# Designing a nanobody against a Ruania DeoR/GlpR regulator

Our target is a DeoR/GlpR transcriptional regulator from Ruania.

Target sequence: MTARRRNRIVDLVQRDGSVSIEELGATFGVSTVTIYRDLADLESLGMIVRQRGVVTAAGSNLQEAPARFRLGQNEPAKRAIARHAAAMVPRGSAVMLDDSTTGVLTARELREQTPLTVVTNSLLVAEEVRASAGMRLVLTGGEYEAWAEALLGPIAAGTVASLAADVCLVSVSGITDGVTYHPYAEVAAVKKAMMRASARSVALIDHTKFRRRALHEVAPLTAFDTVVTDSGTSPEVLERLREGGVSVEVAPDVG

Starting nanobody, numbered sequentially along the chain: DVQLQESGGGLVQAGGSLRLSCAASGSISSAIFMGWWRQAPGKEREFVARINRAGRTKLADSVKGRFTISIDSAENTLALQMNRLKPEDTAVYYCFAWEDGTYWGQGTQVTVSS

Here is the predicted structure of the unmutated complex.
């Protein structure tokens, strides 16, 4: 209940750049006290900053929100990306999916591409795969991180390194100067391992990631065979990427 | 660590050809991708071509149809075949590779005279 409103607050702030607390209260039909509680939670997650009654998106991605919260963010963009990316995976393939929330939606869409073998370090992706006929699950193992609902560390990366997949579908948290980043080194390490273990690599990047920063490098965008983004990515960004040698596909909106 | 050394640059007349090579000191098979960038005097470094481990390639529009990128795994080298060269292709050409970070060569000068 409150999680849905908090997701909508973040979406609104990201869309508009800044929003007053009074406007938030009016928009969602709740008291100022309720809005302050939501904003305190969002601020503790590193999603927003507030100053003098105004709410803006956080400028630094040194933290990452819990996976279940992120699953509700930018959902139309993620669904579009997921549907487009899933269609790129041939039947009979071995595909790697990382601990991304766009990856969870992609696993749902992959039900149309069976039979498949899915390798993942994400418990959320694993739940989608195990529930589906026609998909075999390889769960990497590793050290469990509750905020990500994923398996990380040397065991997870090492398991990925021992495998050979046809394609990996990988998300990232931020992009600076054509390079992709994640807040946490062990998350970046598994993503790199998946790219190294796969014949093809596809980046799943919604439009909000082009404005975000993070600490640990994953890969240059040119290291991916394809970047799939949503229609919210500006024509200026798309042109710059293509001029830099990035193969970018824009996923059609979904209804 | 990977150390990269370019060779094959030089002076050539417009319409001519050159083949650049990039020798790697480490295992080329550990790189996720390799490629070429170039930098003309007073300009920013620009993308030329890349190839991944599976052999998939991408070339800049300005060189598509004229340049070909390839890897020789047995020789542990990356090559750039440049045909129908134009004066605007004049630049220092840098080999690069990406593994857990980006590695650059020292560069080789290509000069195309009109």
């Amino acid at each position: 209940m409150t999680a849905r409103r908090r997701n909508r607050i973040v979406d609104l702030v990201q869309r508009d750049g800044s929003v007053s607390i009074e406007e938030l209260g009016a928009t969602f039909g709740v008291s100022t006290v309720t809005i302050y509680r939501d904003l305190a939670d969002l601020e503790s997650l590193g999603m927003i900053v507030r100053q003098r009654g105004v709410v803006t998106a956080a400028g630094s991605n040194l933290q990452e929100a819990p996976a279940r919260f992120r699953l509700g963010q930018n959902e139309p963009a993620k669904r579009a990306i997921a549907r487009h990316a899933a269609a790129m995976v041939p039947r009979g393939s071995a595909v790697m999916l990382d601990d991304s929330t766009t990856g969870v939606l992609t696993a749902r869409e992959l039900r149309e591409q069976t039979p498949l073998t899915v390798v993942t370090n994400s418990l959320l992706v694993a739940e989608e795969v195990r529930a589906s006929a026609g998909m075999r699950l390889v769960l990497t193992g590793g050290e469990y991180e509750a905020w990500a609902e994923a398996l990380l560390g040397p065991i997870a990366a090492g398991t990925v390194a021992s495998l050979a997949a046809d394609v990996c579908l990988v998300s990232v948290s931020g992009i600076t100067d054509g390079v992709t980043y994640h807040p946490y080194a062990e998350v970046a390490a598994v993503k790199k391992a998946m790219m190294r273990a796969s014949a093809r690599s596809v980046a799943l990047i919604d439009h909000t990631k082009f404005r975000r920063r993070a600490l640990h490098e994953v890969a240059p965008l040119t290291a991916f065979d394809t970047v799939v983004t949503d229609s919210g990515t500006s024509p200026e960004v798309l042109e710059r990427l293509r001029e830099g040698g990035v193969s970018v596909e824009v996923a059609p909106d979904v209804g | 660590d990977v150390q990269l050394q370019e060779s094959g640059g030089g002076l050539v007349q417009a319409g001519g050809s050159l083949r650049l090579s990039c020798a790697a000191s480490g295992s080329i098979s550990s790189a996720i991708f390799m490629g070429w960038w170039r930098q003309a005097p007073g300009k920013e470094r620009e993308f030329v071509a890349r190839i991944n481990r599976a052999g998939r390639t991408k070339l800049a529009d300005s060189v598509k149809g004229r340049f070909t990128i390839s890897i020789d795994s047995a020789e542990n080298t990356l090559a750039l075949q440049m045909n129908r060269l134009k004066p605007e292709d004049t630049a220092v050409y840098y080999c690069f590779a990406w593994e857990d970070g980006t590695y650059w060569g020292q560069g080789t000068q290509v000069t195309v005279s009109s």

Every structure and binding effect here is computed rather than measured, and may be mistaken.

## 1. Phenylalanine at 102

We begin with phenylalanine in place of Thr102, in the nanobody's CDR3, which is predicted to diminish binding. Threonine only grazes the target's Pro220, and with the ring there, the complex cannot be modelled reliably. Perhaps this spot has little room. The starting design remains our reference, the best so far.

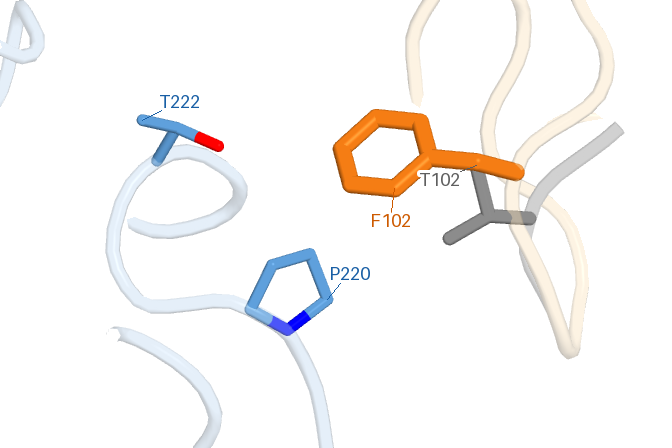
Phenylalanine (orange) in place of Thr102 (gray), with the target's Pro220 and Thr222 (blue). In every panel, a dashed line is a polar contact in that particular model; a bond that most other predictions lack is treated as absent in the text.

## 2. Serine at 102

Now try serine in place of Thr102: this is predicted to boost binding. Serine just brushes the target's Glu217, while the nanobody's Arg50 gains a hydrogen bond to target Ser247. So light a touch hardly explains the gain, which may be indirect. This candidate becomes the reference.

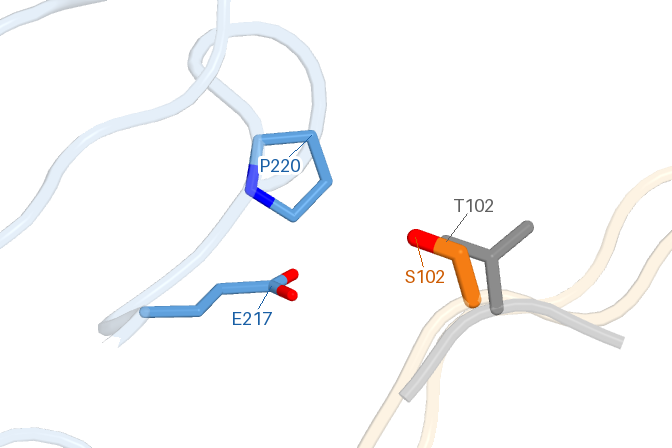
Serine in place of Thr102, with target Glu217 and Pro220.

## 3. Alanine at 98

Alanine in place of Trp98, also in CDR3, is predicted to diminish binding sharply. Tryptophan lies across a target strand, covering Val218, Ala219 and Pro220. With only a methyl group left, no trustworthy complex emerges, suggesting that this nonpolar patch needs a broad partner. We keep tryptophan.

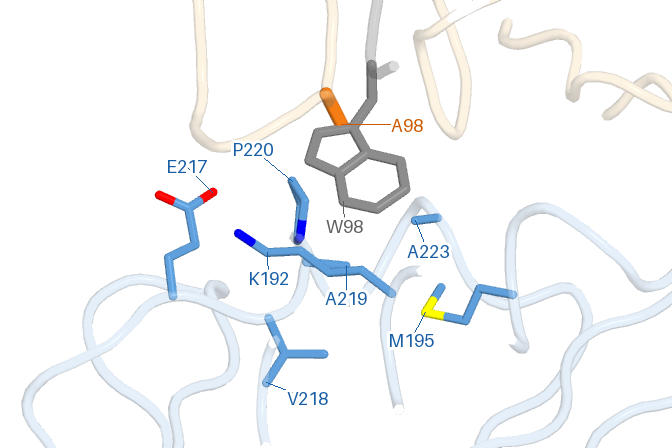
Alanine in place of Trp98, with target residues including Glu217 through Pro220.

## 4. Valine at 33

Moving to CDR1, valine in place of Phe33 is predicted to boost binding greatly. Phenylalanine leans on the target's Pro220, Thr222 and Ala223, whereas valine meets only Ala223. Meanwhile, the nanobody's Arg53 gains a hydrogen bond to the backbone of target Met195. The smaller side chain may let neighboring loops settle better. Valine joins the reference.

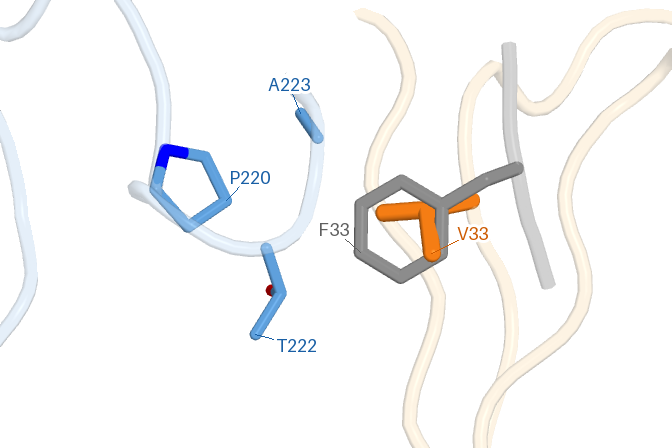
Valine in place of Phe33, with target Pro220, Thr222 and Ala223.

## 5. Glycine at 54

What about glycine in place of Ala54, in CDR2? The substitution is predicted to boost binding, and we carry it forward.

Neither residue holds a lasting contact here, so look nearby. The nanobody's Asn52 gives up target Asp225 and hydrogen bonds to the backbone of Thr222 and Ala223. In CDR3, Asp100 meets target Lys192, while Glu99 loses its backbone bond to Arg196. Glycine allows backbone shapes that other residues resist, which may let CDR2 reseat itself.

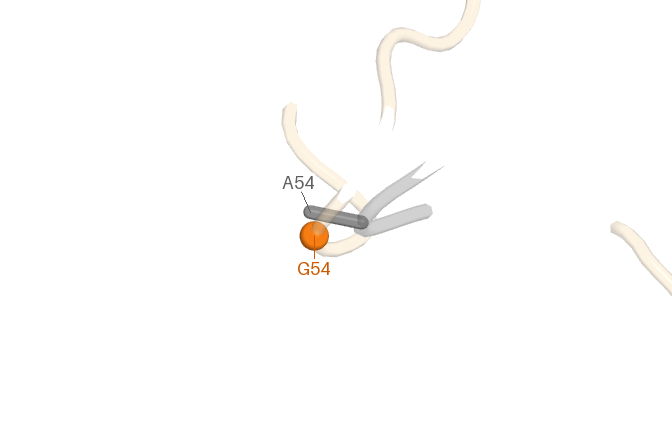
Glycine in place of Ala54, with no target residue near enough to draw.

## 6. Histidine at 58

With histidine in place of Lys58, in CDR2, predicted binding is essentially unchanged. Lysine rests against Gly245 and Val246 in a target loop, while histidine hydrogen bonds to the adjacent Ser247. The trade seems even, and the reference stands.

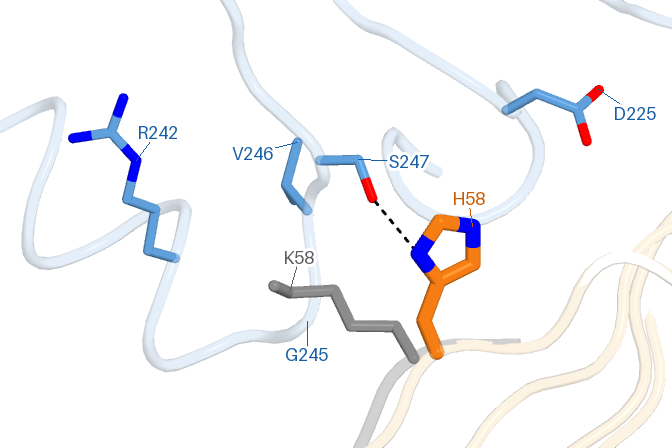
Histidine in place of Lys58, with target residues including Gly245, Val246 and Ser247.

## 7. Positions 32, 53, 58 and 98

This candidate puts leucine in place of Ile32, lysine in place of Arg53, tyrosine in place of Lys58 and phenylalanine in place of Trp98. Together they are predicted to boost binding.

In CDR1, leucine keeps the target's helical Met195 and Arg196 but leaves Ala223. In CDR2, lysine preserves arginine's hydrogen bonds to the backbone of target Arg196 and Ser198. Tyrosine shifts from Gly245 and Val246 to Asp225 and Ser247, hydrogen bonding to Asp225's side chain and backbone. Phenylalanine covers less than tryptophan and loses its hydrogen bond to Glu217, but still lies against Glu217, Ala219 and Pro220.

Elsewhere, the nanobody's Arg50 trades Ser247 for the backbone of Thr222 and Phe224, its Glu99 regains Arg196, and its Asp100 loses Lys192. We cannot credit any single substitution, and all four enter the reference.

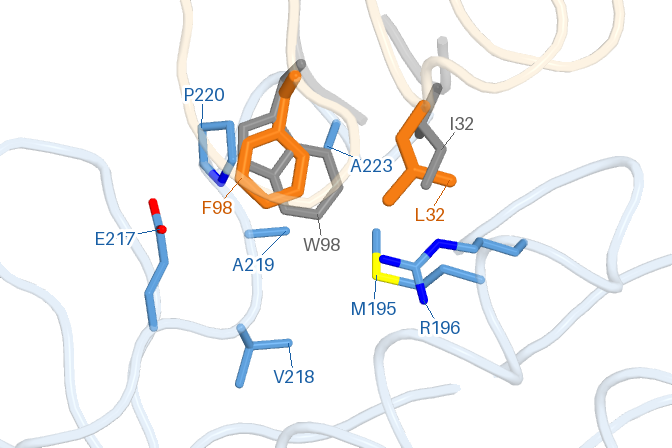
Phenylalanine in place of Trp98 and leucine in place of Ile32, with target residues including Met195, Arg196 and Glu217 through Pro220.

## 8. Leucine at 54

Back in CDR2, leucine in place of Gly54 is predicted to diminish binding. It presses on the target's Ala199, which glycine scarcely reaches. But the nanobody's Asn52 swings from the backbone of Thr222 and Ala223 to Asp225, and its Arg50 releases Phe224. The added contact apparently fails to repay those losses, so glycine stays.

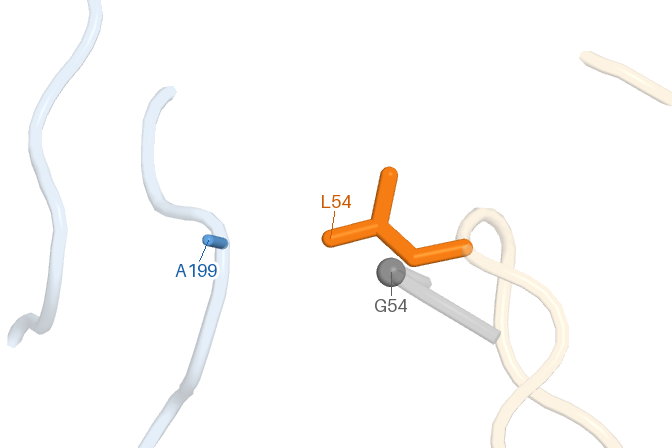
Leucine in place of Gly54, with target Ala199.

## 9. Alanine at 54

For alanine in place of Gly54, the prediction is greatly diminished binding. Again the side chain meets target Ala199, and again the nanobody's Asn52 loses its backbone partners. This suggests that even a methyl group disturbs the loop, though the contacts do not explain why alanine fares worse than leucine. We retain glycine.

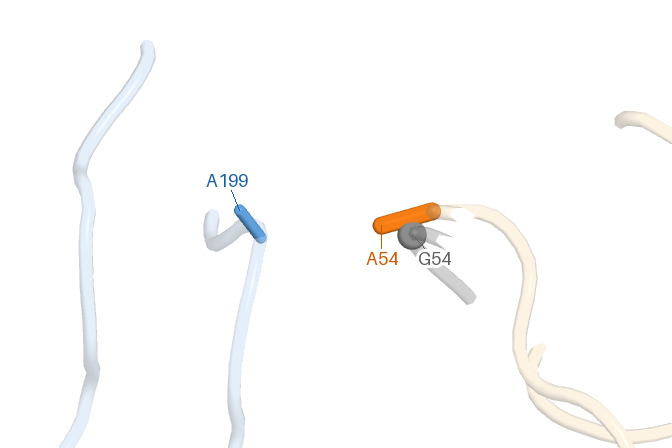
Alanine in place of Gly54, with target Ala199.

## 10. Serine at 52

Serine in place of Asn52, in CDR2, is predicted to diminish binding. Asparagine's amide hydrogen bonds to the backbone of target Thr222 and Ala223. Serine, probably too short for that job, only skims Asp225, and the nanobody's Arg50 loses Phe224 too. The reference holds.

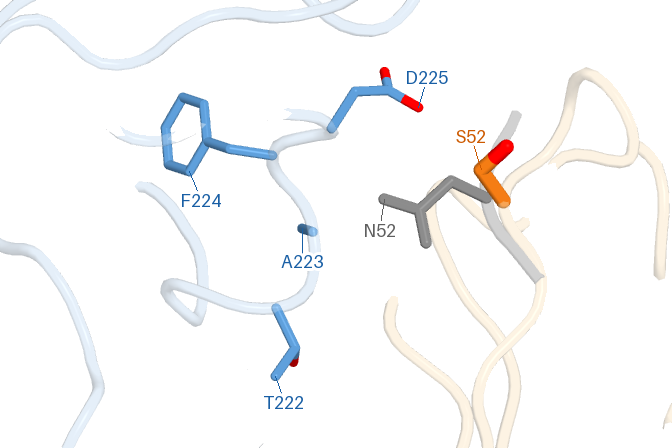
Serine in place of Asn52, with target Thr222 through Asp225.

## 11. Positions 33, 52, 53 and 102

Next come threonine in place of Val33, tyrosine in place of Asn52, valine in place of Lys53 and tyrosine in place of Ser102. The combination is predicted to diminish binding severely.

There is no dependable model of this complex. Chemically, it puts a hydroxyl at a nonpolar contact, removes side chains that bond to the target's backbone, and adds bulky rings. Any of these could matter, and none is kept.

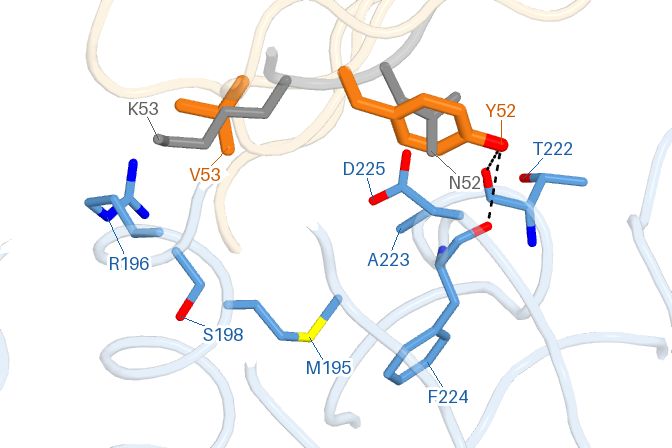
Tyrosine in place of Asn52 and valine in place of Lys53, with target residues including Arg196, Ser198, Thr222 and Ala223.

## 12. Histidine at 50

Put histidine in place of Arg50, in CDR2, and binding is predicted to diminish steeply. Arginine hydrogen bonds to the backbone of target Thr222, Phe224 and Gly245. Histidine still touches Thr222 but bonds only to Gly245, and the nanobody's Asn52 loses its backbone bonds as well. Arginine's reach and spread of donors probably tie these target segments together, so it stays.

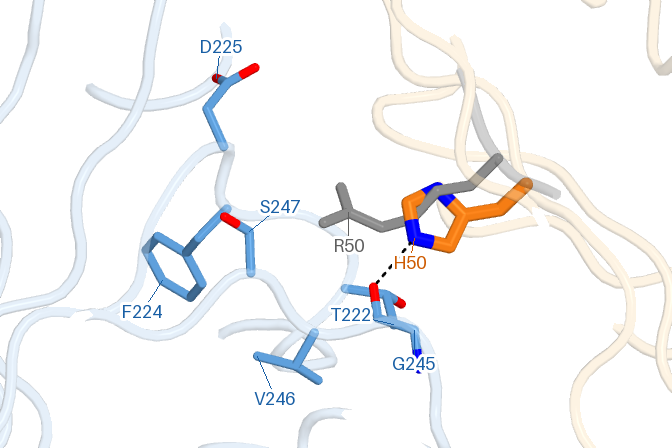
Histidine in place of Arg50, with target residues including Thr222, Phe224 and Gly245.

## 13. Histidine at 58

Histidine in place of Tyr58 leaves predicted binding about level. Tyrosine's hydrogen bonds to target Asp225 disappear, histidine settles against Gly245, and the nanobody's Arg50 exchanges Phe224 for Ser247. Those tyrosine bonds look attractive, yet seem replaceable. With nothing gained, we keep the reference.

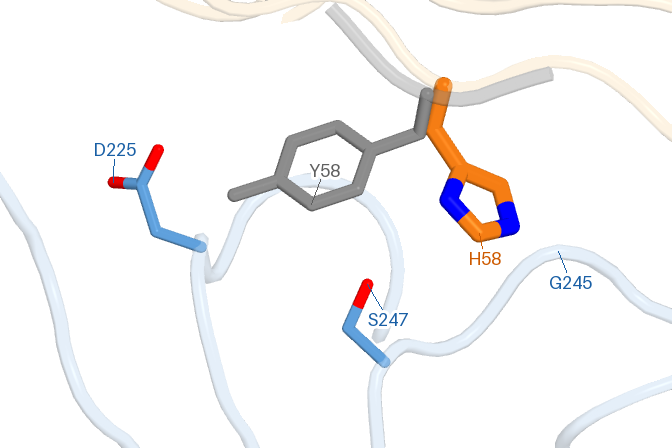
Histidine in place of Tyr58, with target Asp225, Gly245 and Ser247.

## 14. Tryptophan at 99

In CDR3, tryptophan in place of Glu99 makes little predicted difference to binding. Glutamate hydrogen bonds to target Arg196 through its own backbone, while tryptophan makes only glancing contact there. Neither side chain seems to contribute much, and glutamate remains.

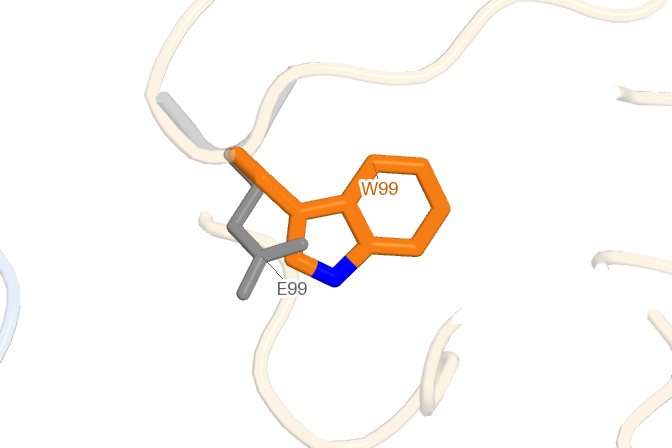
Tryptophan in place of Glu99, with no target residue near enough to draw.

## 15. Tyrosine at 52

Tyrosine in place of Asn52, on its own, is predicted to diminish binding heavily. Like asparagine, it bonds to the target's backbone, now at Thr222 and Phe224, and it lies against Ala223 and Phe224. But the neighbors pay: the nanobody's Val33 leaves Thr222, its Arg50 loses Phe224, and its Arg56 stops resting on Asp225. The ring probably crowds them, so asparagine stays.

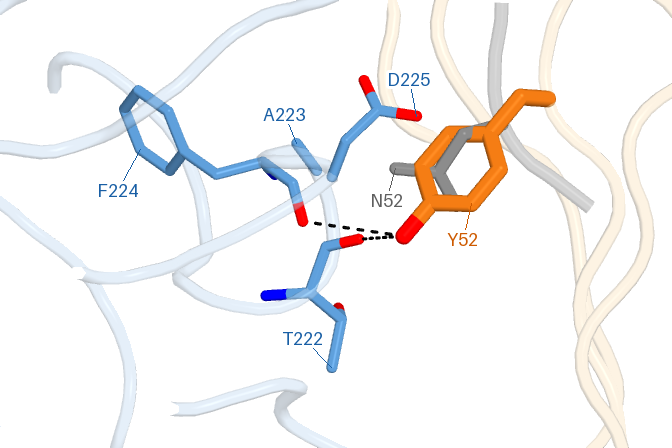
Tyrosine in place of Asn52, with target Thr222 through Asp225.

## 16. Isoleucine at 98

A large predicted loss of binding follows isoleucine in place of Phe98. The ring spans target Glu217, Ala219 and Pro220, but isoleucine reaches only Pro220. The nanobody's Val33 and Arg50 also lose contacts. Being hydrophobic seems insufficient here without a broad, flat face. We keep phenylalanine.

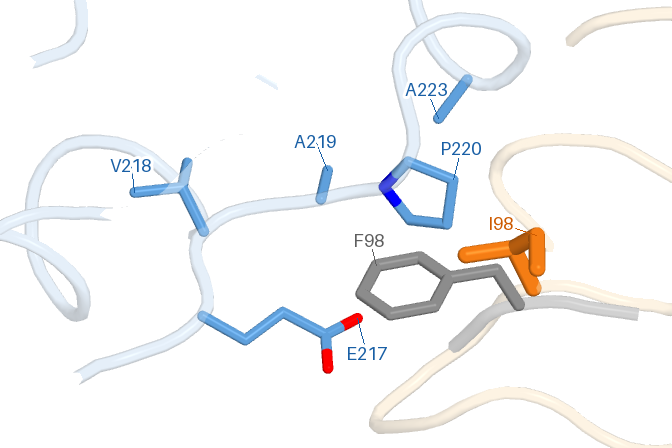
Isoleucine in place of Phe98, with target Glu217 through Pro220 and Ala223.

## 17. Glycine at 102

Glycine in place of Ser102 is predicted to leave binding much as it is. Serine's faint touch on target Glu217 vanishes, and the nanobody's Asp100 gains a backbone hydrogen bond to Lys192. The hydroxyl appears dispensable, but the reference stands.

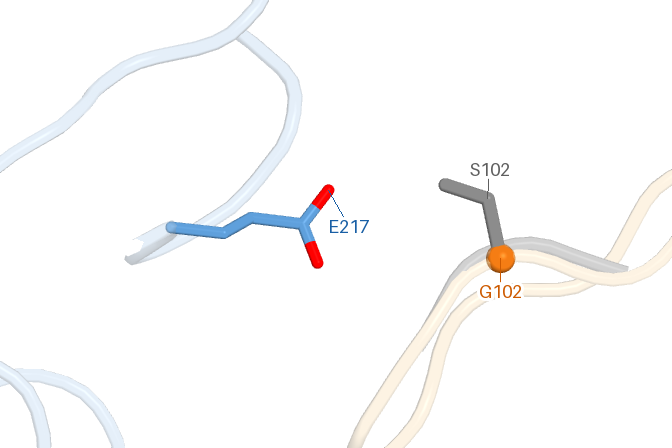
Glycine in place of Ser102, with target Glu217.

## What this target wants

The best design overall is candidate 7, which carries Leu32, Val33, Lys53, Gly54, Tyr58, Phe98 and Ser102. It is predicted to bind far better than the start, with a confidently modelled interface.

Final nanobody: DVQLQESGGGLVQAGGSLRLSCAASGSISSALVMGWWRQAPGKEREFVARINKGGRTYLADSVKGRFTISIDSAENTLALQMNRLKPEDTAVYYCFAFEDGSYWGQGTQVTVSS

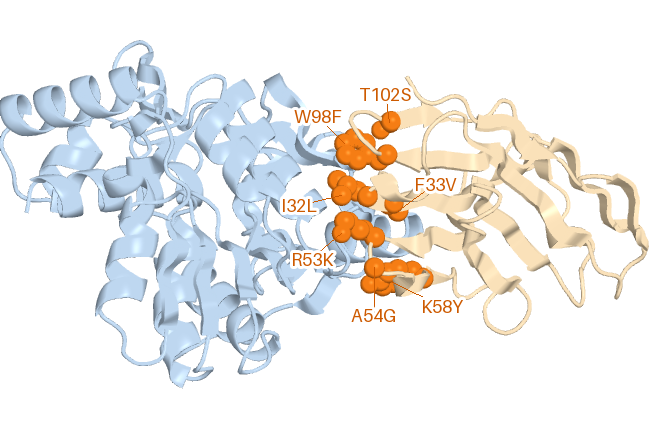
The whole final complex, with the target pale blue, the nanobody pale orange and side chains that differ from the start as orange spheres.

Above all, the predictions favor a nanobody that hydrogen bonds to the target's exposed backbone. Arg50 serves target Thr222, Phe224 and Gly245, while Asn52 serves Thr222 and Ala223. Glycine at binder position 54 appears to permit that arrangement. At 53, lysine or arginine reaches the backbone of target Arg196 and Ser198.

They also favor an aromatic ring at 98, over target Ala219 and Pro220, and compact valine at 33, against Thr222 and Ala223. Around these, the nanobody's Leu32 meets Met195 and Arg196, its Phe47 meets Gly244 and Gly245, and its Phe96 meets Pro220. Its Arg56 forms a salt bridge with Asp225, despite the like charge of target Arg200 nearby. None of these surrounding positions was tested alone.

Binder positions 58 and 99 tolerate the alternatives tried, and 102 does best small. The predictions disfavor histidine at 50, serine or tyrosine at 52, alanine or leucine at 54, alanine or isoleucine at 98, and phenylalanine at 33 or 102. Judge each new contact by what it costs its neighbors.